# Fitting a nanobody to an acidic helix and an exposed strand

The target, a secondary thiamine-phosphate synthase enzyme from Eubacteriales, poses a mixed chemical problem. Its site joins an acidic helix to a strand and a loop bearing methionine, tyrosine and proline. A binder must cover nonpolar surface while compensating carboxylates and backbone groups for the water they lose.

The target sequence is: MNNAKQTFTITIPSKTGYMDLTEDVMECVRRSNIRNGIITVSSMHTTASVFTATNDPEALNGYLKYYEKVSTLAEEPLRAAICHQLAGGSVTAAICDSEISLGLSQYIIYMDFDGEREKTVEINIVGE

The starting nanobody is: EVQLVESGGGLVQPGGSLRLSCAASGFTFINYIMSWVRQAPGKGLEWVATISYSGRNIDYVDSVKGRFTISRDNAKKSLYLQMNSLRAEDTAVYYCAARPRFVAAPDDDYTYRGQGTLVTVSS

Structure prediction before any mutation:
């Protein structure tokens, strides 16, 4: 049983935004030399999320708008944290034959609800 | 200040080769998807090729497949286009273009294009 760990630092240059991390995550799996196992991709912040979704900008913009609307149930300093809870903080997927097991049209999305500062995403891989 | 500076254009005979370069500054290069676009005299902009931020995903317009090769050097913040087997229809001003791999909100224009370099393919 082997372990691999990688961190990314990401800065979205505006108050909110998102980025498709799928290619970055696939490269981490390839570099790990782990063929079969489990990968987790985690936001290390309560103001940014990592989740699986379509990469269609129309859909992603809609999700962001929805999260922001629901977040108005709280006062300003807590709204980004509500968005983080709604969107989810991490992704777990299987690794099979050096490939990440994602469904059709599934991508690993990073979404930042309190941007303009550097944030960390952590990737952990365990397997053989 | 964002800059994209193309170079390497010139006059070449049909069947010849040219290598275009684009030097980038003023933005985090590895967060940008890079493209070459071209504009033939009196025509609109035509997309030529795109390379992902990592360099692993590449796509070309059908008319240049097998003849042109896009590449990038992230350490040097540079984009390249190797053009072989050039034809008269490849005559155009070639532009380096950048768009972010991120989406920002509120949006700001994070797309950039250089001033271009002229490629003339003529007997």
């Amino acid at each position: 049983m082997n372990n691999a760990k990688q961190t990314f630092t990401i800065t979205i240059p505006s108050k909110t935004g998102y980025m498709d991390l799928t290619e970055d995550v696939m490269e981490c799996v390839r570099r790990s030399n782990i063929r079969n196992g489990i990968i987790t991709v985690s936001s290390m912040h309560t103001t940014a999320s990592v989740f699986t979704a379509t990469n269609d900008p129309e859909a992603l913009n809609g999700y962001l708008k929805y999260y922001e609307k629901v977040s108005t149930l709280a006062e300003e300093p807590l709204r980004a944290a509500i968005c983080h809870q709604l969107a989810g903080g991490s992704v777990t997927a299987a690794i099979c034959d050096s490939e990440i097991s994602l469904g059709l049209s599934q991508y690993i999305i990073y979404m930042d609800f309190d941007g303009e500062r550097e944030k960390t995403v952590e990737i952990n891989i365990v397997g053989e | 200040e964002v800059q994209l500076v193309e170079s390497g254009g010139g006059l070449v005979q049909p069947g010849g080769s040219l290598r275009l370069s684009c030097a980038a500054s003023g933005f985090t290069f590895i967060n940008y998807i890079m493209s070459w676009v071209r504009q033939a005299p009196g025509k609109g902009l035509e997309w030529v090729a795109t390379i992902s931020y990592s360099g692993r995903n590449i796509d070309y317009v059908d008319s240049v497949k097998g003849r042109f090769t896009i590449s990038r050097d992230n350490a040097k913040k540079s984009l390249y286009l190797q053009m072989n087997s050039l034809r008269a229809e490849d005559t155009a001003v070639y532009y380096c273009a950048a768009r972010p791999r991120f989406v920002a909100a509120p949006d700001d224009d994070y797309t950039y294009r250089g001033q271009g370099t002229l490629v003339t393919v003529s007997s």

Every complex here is a computer model, and every outcome is predicted from it rather than measured. Numbering is sequential along each chain and follows no antibody scheme. Each trial makes substitutions in the parent sequence, the best binder design so far.

## Trial 1: Positions 31 and 101

Changing N to L at position 31 and R to T at position 101 gives a variant that ranks far worse than the parent sequence. In CDR1, N31 only grazes target M19. In CDR3, R101 lies against M19, hydrogen bonds to the backbone of target D20 and forms a salt bridge with target D24. Threonine lacks that reach and charge, a likely cause, but the variant has no reliable pose and the substitutions are not separated.

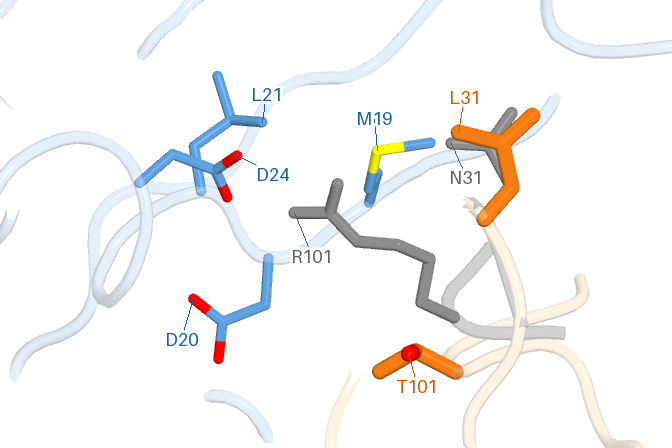
R to T at position 101 and N to L at position 31 are overlaid on the parent pose near target M19, D20 and D24, with old side chains gray, new ones orange and target residues blue. Dashes in these pictures mark polar contacts in a single prediction; the discussion ignores those that don't recur across predictions.

## Trial 2: Positions 53 and 54

With Y to R at position 53 and S to H at position 54, the design scores below the parent sequence. In CDR2, Y53 rests against target E23 and D24 and hydrogen bonds to D24, while S54 bonds to E23. The variant cannot be placed confidently, but adding positive charge near this helix is apparently not enough.

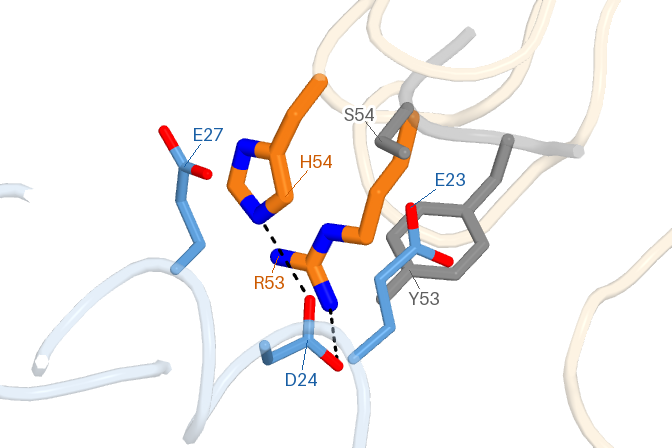
Y to R at position 53 and S to H at position 54 appear beside target E23, D24 and E27.

## Trial 3: Position 102

Substituting F to Y at position 102 leaves the ranking about the same. The CDR3 ring still covers target P13 and M19 and now reaches I12, while binder S52 gains a hydrogen bond to target E23. The hydroxyl seems tolerated without being useful, and F102 stays.

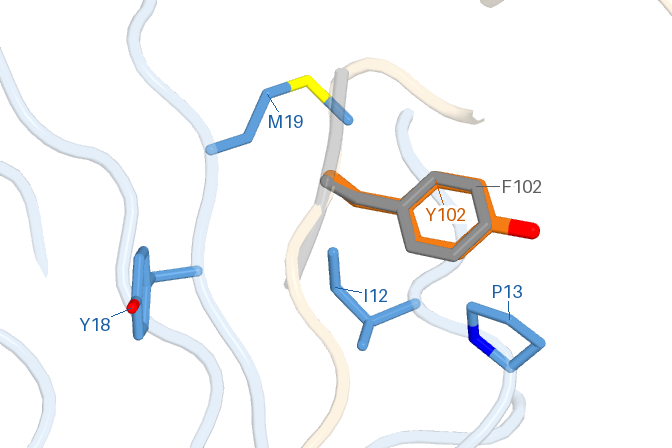
F to Y at position 102 is shown among target I12, P13, Y18 and M19.

## Trial 4: Positions 56 and 101

The pairing of R to H at position 56 and R to K at position 101 ranks worse. The two arginines form salt bridges with target E27 and D24, respectively, and their replacements yield no dependable pose. Lysine keeps the charge but may not reproduce arginine's spread of hydrogen bond donors, although either substitution could contribute.

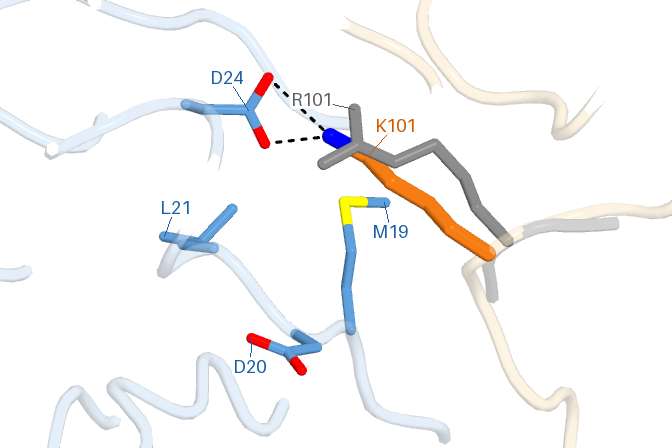
R to K at position 101 is drawn with target M19, D20 and D24.

## Trial 5: Position 54

A single substitution, S to R at position 54, ranks better and is carried forward. Serine offers a hydrogen bond to target E23. Arginine bonds to E23 through its own backbone, lies along E23 and D24, and forms a salt bridge with D24. Binder S52 also gains a bond to E23, and Y53 to the target backbone at D20 and E23, suggesting that CDR2 settles differently.

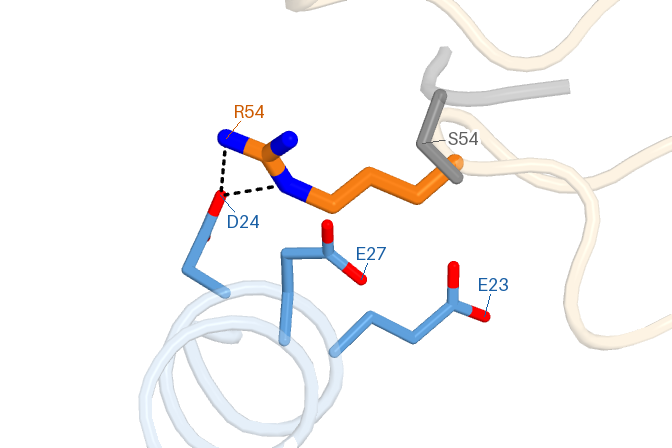
S to R at position 54 appears with target E23, D24 and E27.

## Trial 6: Position 54

Changing R to N at position 54 scores about level with the new parent sequence, so R54 stays. Asparagine only brushes target E23, and the bonds just gained by binder S52 and Y53 vanish, while binder R56 regains its salt bridge with target E27. That bridge may compensate. In any case, the preceding gain does not seem to require a positive charge at 54.

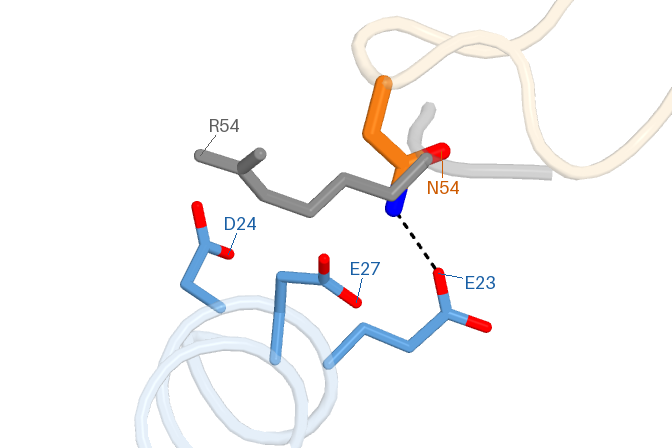
R to N at position 54 is shown near target E23, D24 and E27.

## Trial 7: Positions 55 and 56

Together, G to S at position 55 and R to H at position 56 score above the parent sequence, and both are kept. Position 55 still hardly meets target E23, and H56 rests on target E23 and M26 just as arginine does. These contacts do not explain the gain. The result does make lysine the likelier culprit in trial 4, though the background differs.

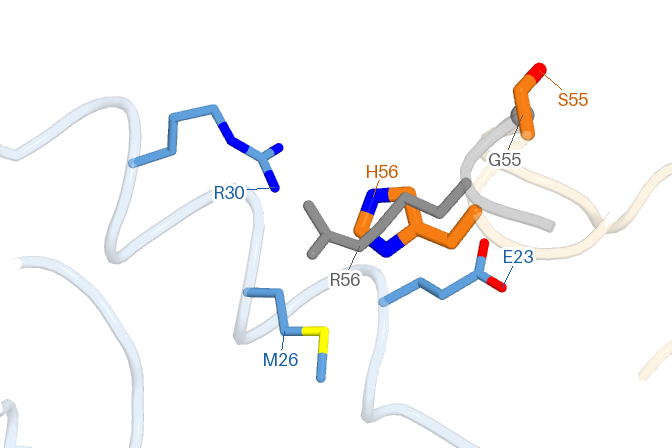
G to S at position 55 and R to H at position 56 are drawn beside target E23, M26 and R30.

## Trial 8: Positions 105 and 106

The variant with A to H at position 105 and P to N at position 106 ranks better and becomes the parent sequence. H105 keeps alanine's backbone hydrogen bonds to target S14 and T16 and adds side-chain bonds to target T16 and N61. Where proline makes no lasting contact, N106 bonds to the backbone of target P13 and leans on S14. Both plausibly help CDR3 satisfy this polar patch, and neither can be credited alone.

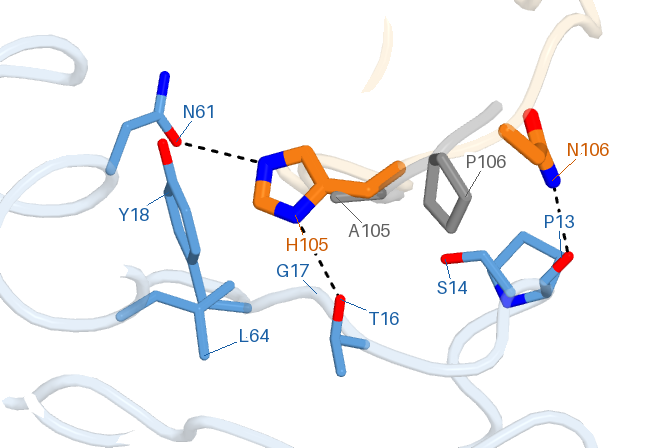
A to H at position 105 and P to N at position 106 appear with target P13, S14, T16 and N61.

## Trial 9: Positions 53 and 56

Introducing Y to K at position 53 and H to Y at position 56 puts the design far below the parent sequence. K53 forms a salt bridge with target D24, and Y56 hydrogen bonds to target E27. However, the bonds from Y53 to the target backbone disappear, and binder R54 loses its packing and its backbone bond to target E23. Attractive new pairs may be costing the loop its overall fit.

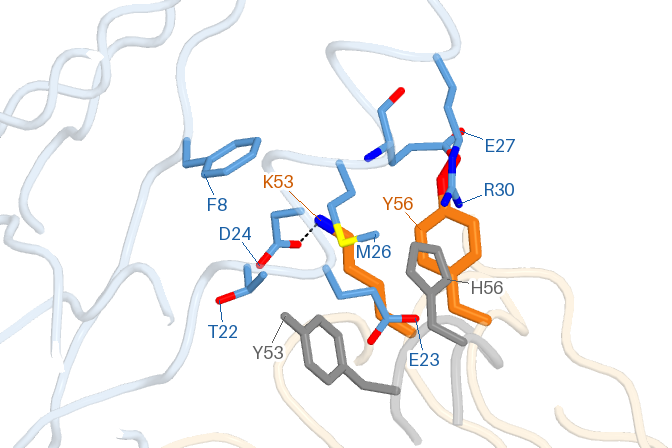
Y to K at position 53 and H to Y at position 56 are shown near target E23, D24, M26 and E27.

## Trial 10: Positions 101 and 105

Combining R to I at position 101 with H to Q at position 105 ranks far worse. No trustworthy pose emerges. Glutamine could in principle replace some of histidine's hydrogen bonds, whereas isoleucine cannot pair with target D24, so position 101 is the stronger suspect.

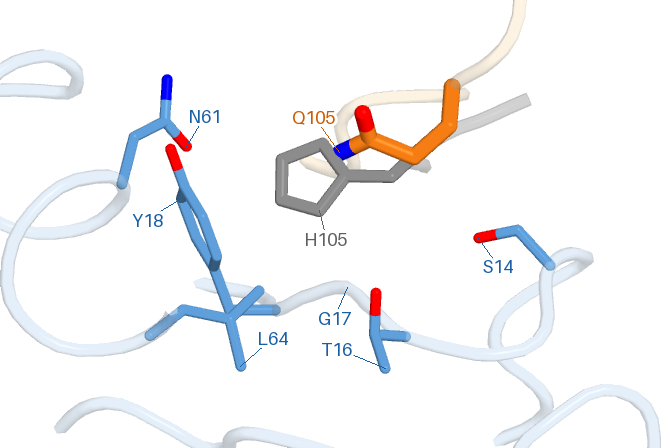
H to Q at position 105 is overlaid on the parent pose near target S14, T16 and N61.

## Trial 11: Positions 102 and 103

With F to L at position 102 and V to Q at position 103, the variant scores far below the parent sequence. L102 still touches target P13 and M19, and Q103 keeps valine's backbone pairing and packing with target Y18 while reaching target P57. The losses lie further along: binder A104 leaves P13, and H105 loses bonds to target S14 and T16. Side-chain shape here may help position the rest of CDR3.

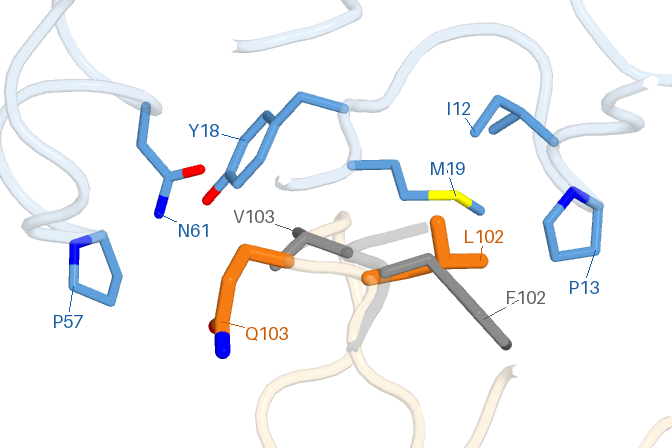
F to L at position 102 and V to Q at position 103 appear among target P13, Y18, M19 and P57.

## Trial 12: Position 101

On its own, R to N at position 101 ranks far worse. Asparagine makes a backbone-to-backbone bond with target D20 but gives up the packing on M19 and the salt bridge to D24. This isolates the position and suggests that arginine's long stem and charged tip both suit it.

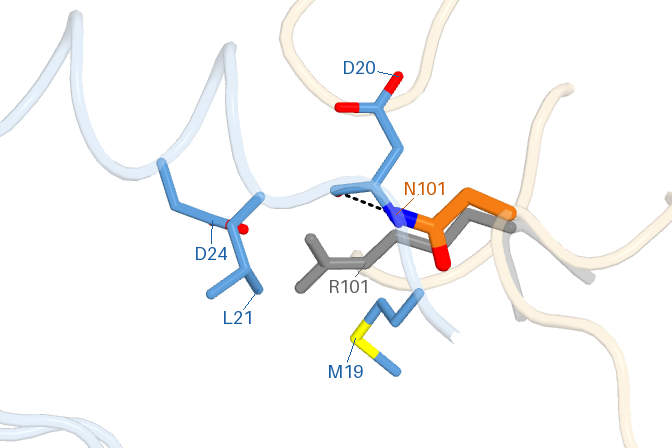
R to N at position 101 is drawn beside target M19, D20 and D24.

## Trial 13: Position 104

Substituting A to W at position 104 scores far below the parent sequence. Alanine sits against target P13, and tryptophan extends that contact to S14. Meanwhile, binder H105 loses a bond to target T16, and N106 loses its contacts with P13 and S14. The bulky ring probably displaces its neighbours.

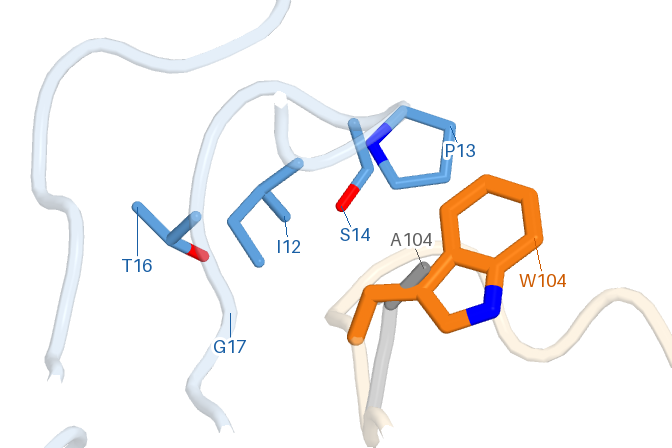
A to W at position 104 is shown with target P13, S14 and T16.

## Trial 14: Positions 102 and 104

The design carrying F to V at position 102 and A to Q at position 104 ranks far worse. V102 retains target P13 and M19 and adds I12, but Q104 trades its packing on P13 for glancing contacts. Binder H105 and N106 again lose hydrogen bonds to the target loop. This fits a need for a small residue at 104, although losing the ring at 102 may also matter.

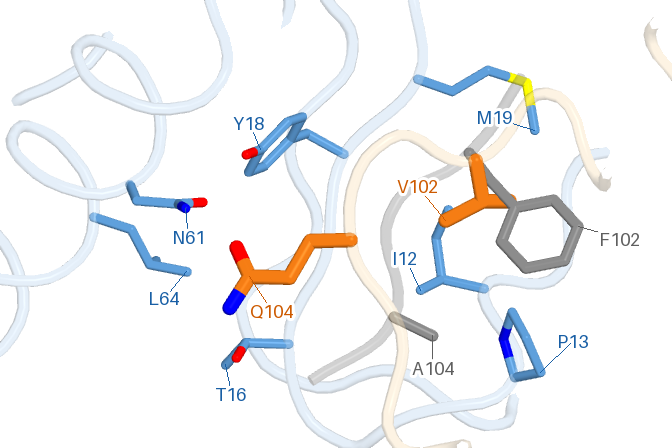
F to V at position 102 and A to Q at position 104 appear near target I12, P13, T16 and M19.

## Trial 15: Positions 53 and 105

Changing Y to T at position 53 and H to D at position 105 scores below the parent sequence. T53 scarcely reaches target E23 and lacks tyrosine's bonds to the target backbone. D105 still bonds to target S14 and T16, but loses N61 and lies near the negative target E68. Lost contacts and charge repulsion are both plausible costs.

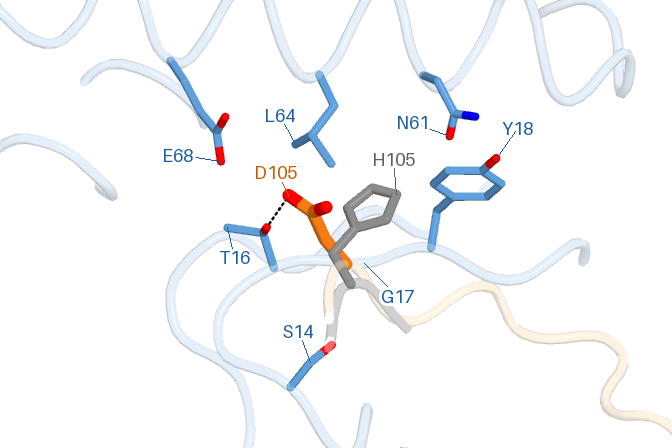
H to D at position 105 is drawn with target S14, T16, N61 and E68.

## Trial 16: Positions 101 and 102

With R to Y at position 101 and F to Y at position 102, the design ranks far worse. Its pose is too uncertain to assign contacts. Since Y102 alone is neutral in an earlier parent sequence, losing arginine's contacts with target M19, D20 and D24 is the likelier cause.

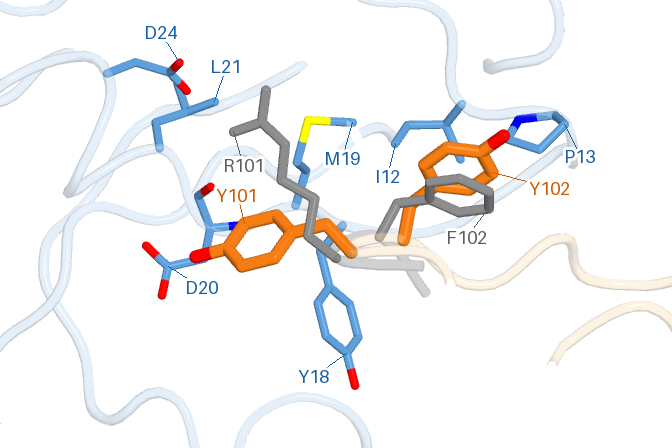
R to Y at position 101 and F to Y at position 102 are overlaid on the parent pose near target P13, M19, D20 and D24.

## What the target wants from a binder

The best design is the one from trial 8, which ranks far better than the start in predicted binding. It carries S to R at position 54, G to S at 55, R to H at 56, A to H at 105 and P to N at 106.

Its sequence is: EVQLVESGGGLVQPGGSLRLSCAASGFTFINYIMSWVRQAPGKGLEWVATISYRSHNIDYVDSVKGRFTISRDNAKKSLYLQMNSLRAEDTAVYYCAARPRFVAHNDDDYTYRGQGTLVTVSS

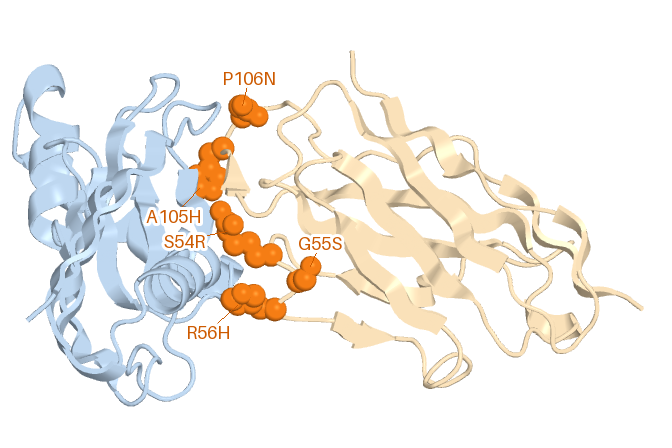
The whole final complex shows the target in pale blue and the binder in pale orange, with side chains that differ from the start as orange spheres.

In CDR3, the predictions favor arginine at 101 to span target M19, D20 and D24, and an aromatic ring, F or Y, at 102 over target P13 and M19. They favor keeping V103 against target Y18 and a small alanine at 104. The polar pair H105 and N106 supplies hydrogen bonds to the target loop and N61, while binder Y110, never varied, also rests on P13.

In CDR2, the predictions favor hydrogen bond donors around target E23, including S52, Y53 and N57. Arginine and asparagine serve about equally at 54, and S55 with H56 is favored as a pair.

The models argue against replacing R101 or enlarging position 104. With less certainty, because the substitutions come in pairs, they also disfavor replacing Y53, an aliphatic residue at 102 and an acid at 105. Above all, they disfavor gaining a local contact at the expense of neighbouring hydrogen bonds.